A tyrosine beside a tryptophan on one helix marked the binding site of the target, a VapC family toxin from a type II toxin-antitoxin system of Synechocystis. The binder was a 124-residue nanobody. All structures and binding effects described here came from computational prediction, and none was measured.

Target sequence: MKLLFDTHIILWYLEGNTNLNRNLIPVIKNPQNKLHASMASLWEVSIKVGLGKLLLDRPFCELKENLKENDFKIIDITFSDTLCNESLPLHHRDPFDRILISQAISRSMTLVSQDSKFKQYPVKILEL

Starting nanobody: QVQLVESGGGLVQAGGSLKVSCAASGRGFSTYIIAWFRQAPGKEREFVSGIRGSGRTKYADSVKGRFTISRDNTKNTVSLQMDSLKPEDTAVYYCAAFPGFLKWRTTPESFYYWGQGTQVTVSS

The two are predicted to dock like this:
Amino acid sequence: MKLLFDTHIILWYLEGNTNLNRNLIPVIKNPQNKLHASMASLWEVSIKVGLGKLLLDRPFCELKENLKENDFKIIDITFSDTLCNESLPLHHRDPFDRILISQAISRSMTLVSQDSKFKQYPVKILEL
Amino acid sequence: QVQLVESGGGLVQAGGSLKVSCAASGRGFSTYIIAWFRQAPGKEREFVSGIRGSGRTKYADSVKGRFTISRDNTKNTVSLQMDSLKPEDTAVYYCAAFPGFLKWRTTPESFYYWGQGTQVTVSS
């Protein structure tokens, strides 16, 4: 499956946080699954670090390589993604959540999230 | 995807030394925290020592000054040198891993990859 991970799932995975649904670990380990992280998630992390709302044990500049070493492909935002966002229903105000949903739709990916609000959108969500 | 295999367990006299090794295969070795846990009969699995890809280390208080963790990125191995061994060090020793980018973790629930374990027995 082509999987797009939301920002919280990525952070919980990278920190070993027990809030992460344990059933995601076999999914992440399965080499048949293609793991994706959005540049929008990296942007959100950079904002939280700069505001002091997220403390990293490693420098932020290492995050890109760390994700690649964990088999995550980082995807950029394209115009097609932004076009999808323009027509997206207004269930959220969070621009990071909205662009993640739009990328998953635009690129035919399954979204990985534990946030039930994403169920309101015409997006595939990974069932665990 | 990281796979872990322990080796080097055995029987040793109290006050002796033993080295256990963890061979890692697959991607991500250089960025993962690799740690040793141990489990004695009838006890919970407990943290012993961990090492980052950078070489930064952490030790449980019960082993500080006696155990030394090291890593060799060219061989993809992590080793635990155990000196001044005591009978209470008798356990199955497990190698474990997780990405560890944000925080150190010392609880078994935070580690995603586990070896099968190697027995260390310290006789009186």

Numbering ran sequentially along each chain, without an antibody scheme. In the starting model, CDR3 lay against that tyrosine, target Y13, and its neighbors L14, E15 and G16. CDR2 faced the target loop carrying D57 and R58, while CDR1 reached N70 and D71. Each mutant was compared with the parent sequence, meaning the best design up to that point.

Y113->W, in CDR3, was predicted to stabilize the complex. Both the tyrosine and the tryptophan packed against target K29. No new partner appeared, but the larger ring may have covered the aliphatic part of the lysine better. The replacement entered the parent sequence.

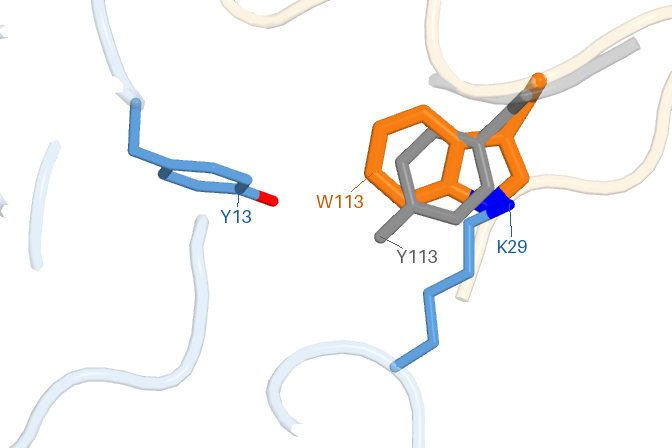
Y113->W near target Y13 and K29, with the old side chain in gray, the new one in orange and target residues in blue. Dashes in these pictures mark polar contacts in a single prediction; some don't hold up in repeat predictions, and the text doesn't count them.

The adjacent replacement Y112->S was predicted to destabilize the complex. The tyrosine had packed against target Y13 and I25 and formed hydrogen bonds with the Y13 backbone and, through its own backbone, with K29. The mutant could not be placed reliably on the target. Serine kept a hydroxyl but presumably lacked the reach and surface of the ring, and Y112 was retained.

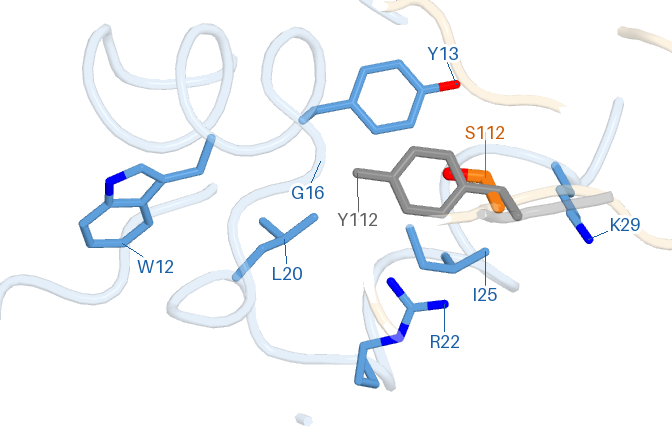
Y112->S with target W12, Y13, G16, L20, R22, I25 and K29.

With Y112->A, the predicted destabilization was large. The binding orientation was again uncertain, so no new contacts could be assigned. A methyl group could supply neither the tyrosine's packing against target Y13 and I25 nor its side-chain hydrogen bond, which probably accounted for the loss. The mutant was discarded.

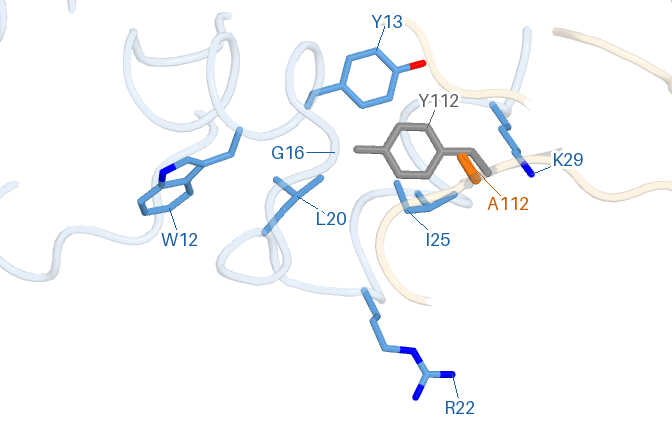
Y112->A amid target W12, Y13, G16, L20, R22, I25 and K29.

E109->D, also in CDR3, left predicted stability essentially unchanged. Either residue bonded to target R22 through its backbone, an interaction that need not depend on side-chain length. The parent sequence kept E109.

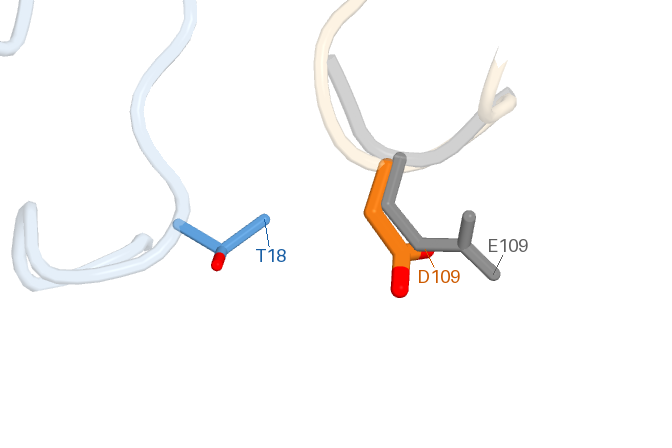
E109->D beside target T18.

In CDR2, R52->N was predicted to stabilize the complex strongly. The arginine had packed against target D57 and R58 and formed a salt bridge with D57, but its positive charge lay close to that of R58. Asparagine hydrogen-bonded to D57 without bringing a charge, which likely relieved repulsion. Binder R27 and S30 also gained hydrogen bonds to target E69, so an improved CDR1 fit may have contributed. N52 was carried forward.

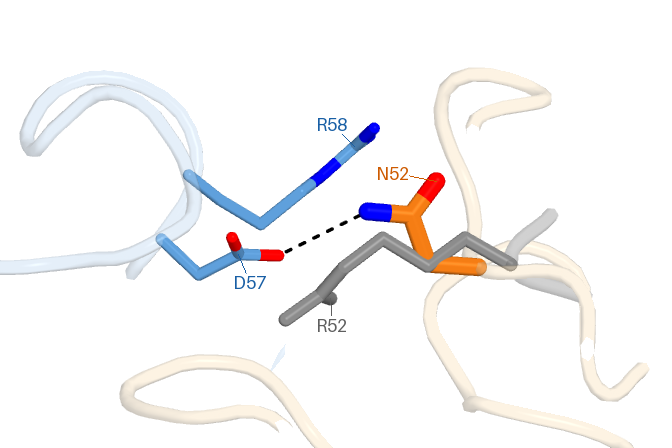
R52->N facing target D57 and R58.

For S54->R, in the same loop, the prediction was a strongly destabilized complex. Serine had only grazed target R58. Arginine reached a salt bridge with target E62 but placed like charge beside R58, and binder R27, S30 and T31 lost hydrogen bonds to E69. Added bulk and repulsion apparently outweighed both the salt bridge and the contacts gained by binder Q1 and Y112. The replacement was dropped.

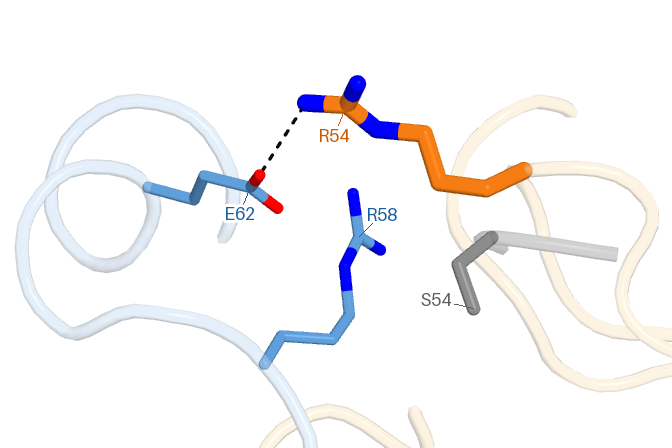
S54->R with target R58 and E62.

The CDR1 replacement S30->A was predicted to make the complex less stable. Serine had hydrogen-bonded to target E69 through both backbone and side chain, whereas alanine made no persistent contact. Binder R27 and T31 also lost bonds to E69, and T31 no longer packed against target N66. The hydroxyl seemed to help hold this loop against the target, and S30 stayed.

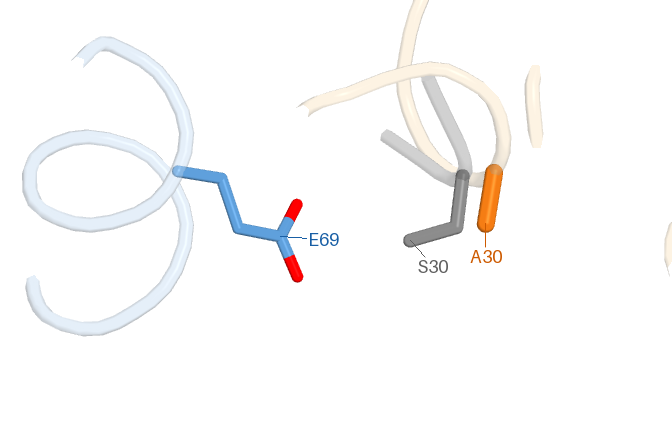
S30->A next to target E69.

Destabilization was also predicted for F29->N, one position earlier in CDR1. Phenylalanine had touched target E69 only lightly, and asparagine had no lasting target contact, yet binder R27 and S30 lost their hydrogen bonds to E69. The ring may have supported the loop's shape from within. The mutant was not kept.

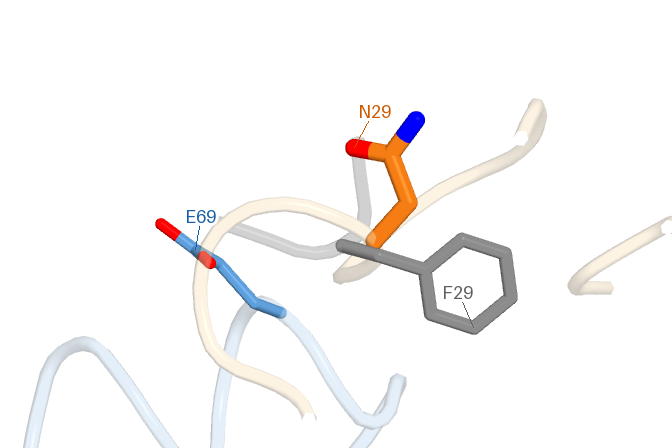
F29->N near target E69.

Y112->R, in CDR3, was predicted to destabilize the complex severely. As with serine and alanine, no dependable bound arrangement emerged to replace the tyrosine's contacts with target Y13, I25 and K29. The three mutants together suggested a need for the aromatic side chain that length alone could not meet. Y112 remained.

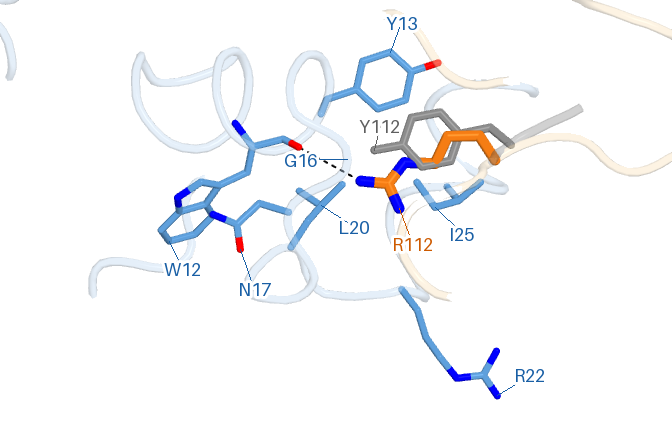
Y112->R among target W12, Y13, G16, N17, L20, R22 and I25.

The CDR2 replacement S54->T lowered the predicted stability of the complex. Threonine brushed target R58 just as serine had, but binder R27 and S30 lost hydrogen bonds to E69, and T31 lost its packing against N66. The local contact did not explain this, although both threonine and arginine might have shifted the nanobody by adding bulk. Serine was retained.

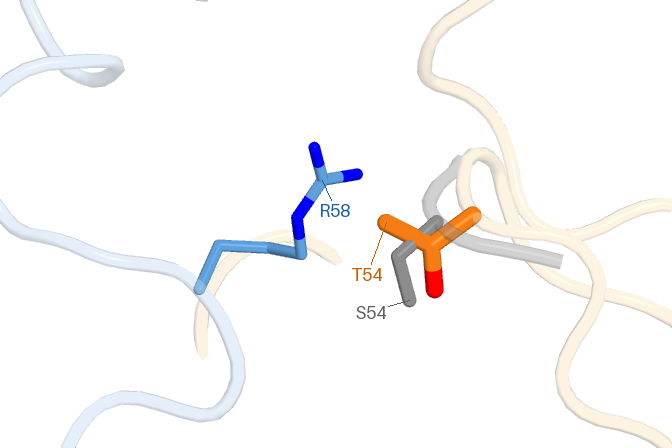
S54->T beside target R58.

A large stabilization was predicted for S110->N in CDR3. Asparagine preserved the serine's hydrogen bond to the target G16 backbone, though not its packing there. In CDR1, R27 gained packing against target D71, T31 bonded to N70 and Y32 to K29, while some bonds to E69 and N66 disappeared. The contacts at position 110 did not explain the gain, which may have reflected this wider adjustment. N110 joined the parent sequence.

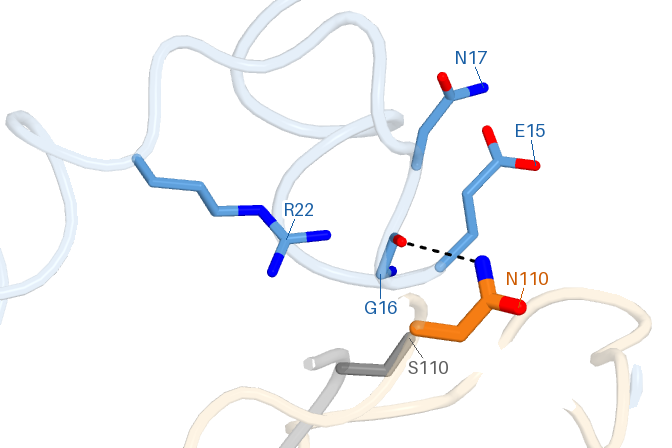
S110->N with target E15, G16, N17 and R22.

F98->Y, in CDR3, was predicted to destabilize the complex markedly. Phenylalanine had packed against target L14, E15 and G16, and tyrosine kept only E15 and G16. Binder Y32 lost its bond to K29, and T31 exchanged its bond to N70 for bonds to N66 and E69. The added hydroxyl was probably hard to accommodate on this closely packed surface. F98 was kept.

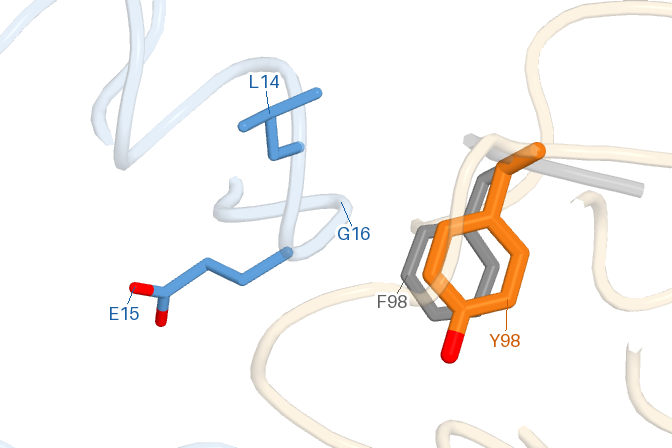
F98->Y against target L14, E15 and G16.

Y32->L, in CDR1, had little effect on predicted stability. The tyrosine's hydrogen bond to target K29 disappeared, and leucine found no consistent partner. Around target L14, binder F101 and L102 gained backbone hydrogen bonds while F98 and P99 lost packing, changes that may have offset one another. The parent sequence was left as it was.

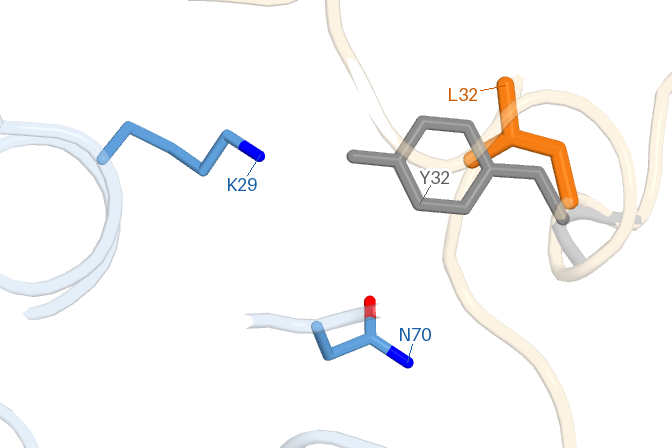
Y32->L near target K29 and N70.

In CDR2, G53->D was predicted to cause a large destabilization. Glycine had made only marginal contact with target R58, whereas aspartate formed a salt bridge with it. However, binder N52 lost its hydrogen bond to D57, S54 its packing against R58 and T31 its packing against N66, and new CDR3 hydrogen bonds did not compensate. The loop may have needed glycine's flexibility, or the carboxylate may have sat poorly near target D57. The replacement was rejected.

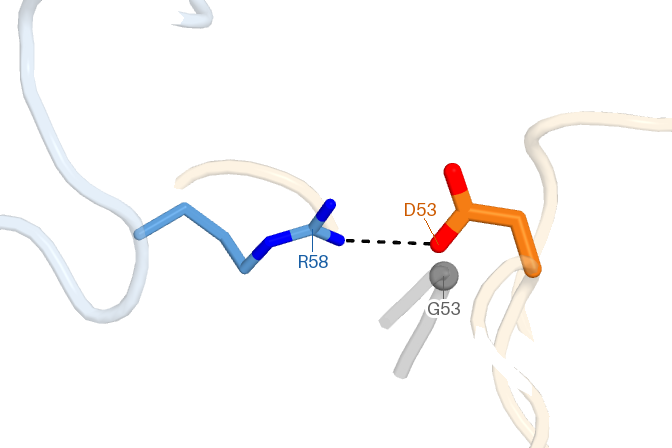
G53->D facing target R58.

L102->I, in CDR3, was predicted to leave the complex about as stable as before. Isoleucine kept the leucine's packing against target L11, L14, E15 and L54 but not L56, and binder S54 and F101 each lost a contact with R58. This largely hydrophobic pocket appeared to tolerate either isomer. L102 stayed in place.

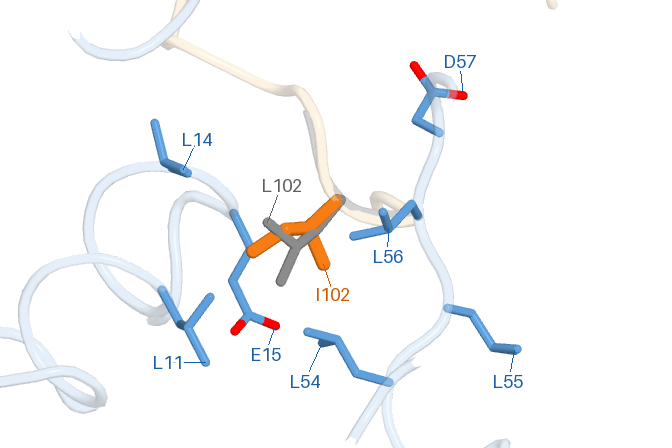
L102->I among target L11, L14, E15, L54, L55, L56 and D57.

The best design overall carried R52->N + S110->N + Y113->W. It was predicted to form a far more stable complex than the starting nanobody, and its interface was modelled with confidence.

Final nanobody: QVQLVESGGGLVQAGGSLKVSCAASGRGFSTYIIAWFRQAPGKEREFVSGINGSGRTKYADSVKGRFTISRDNTKNTVSLQMDSLKPEDTAVYYCAAFPGFLKWRTTPENFYWWGQGTQVTVSS

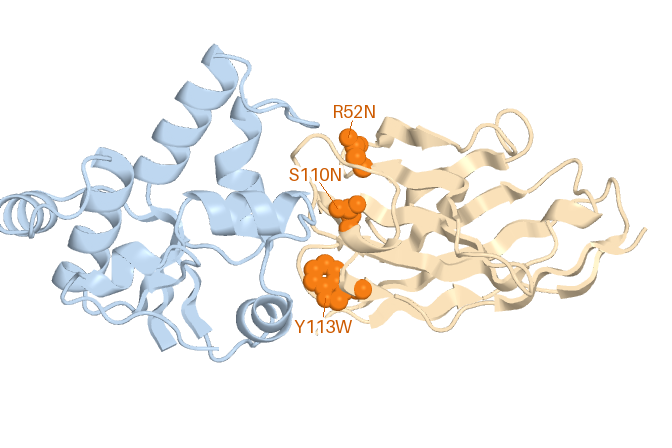
The final complex, with the target in pale blue, the binder in pale orange and side chains that differ from the start as orange spheres.

The predictions favored a binder whose CDR3 covered the target's Y13 helix and the nearby leucines with aromatic and aliphatic side chains. Position 112 called for tyrosine, packed against target Y13 and I25 and bonded to the W12 and Y13 backbone. Phenylalanine was preferred at 98, against target L14, and tryptophan at 113, against I25 and K29, while leucine or isoleucine served at 102. Binder F101, which was never varied, packed against target L56, R58 and L63.

Around this core, the predictions favored neutral polar residues: asparagine at 52 for target D57, asparagine at 110 for the G16 backbone and serine at 30 for E69. They also favored keeping F29, G53 and S54, probably for loop shape and fit, whereas positions 32 and 109 tolerated the replacements tried. The features to avoid were a small or charged residue at 112, a ring hydroxyl at 98, extra bulk at 54 and added charge at 52 to 54 beside target D57 and R58, where even a salt bridge did not bring better predicted binding.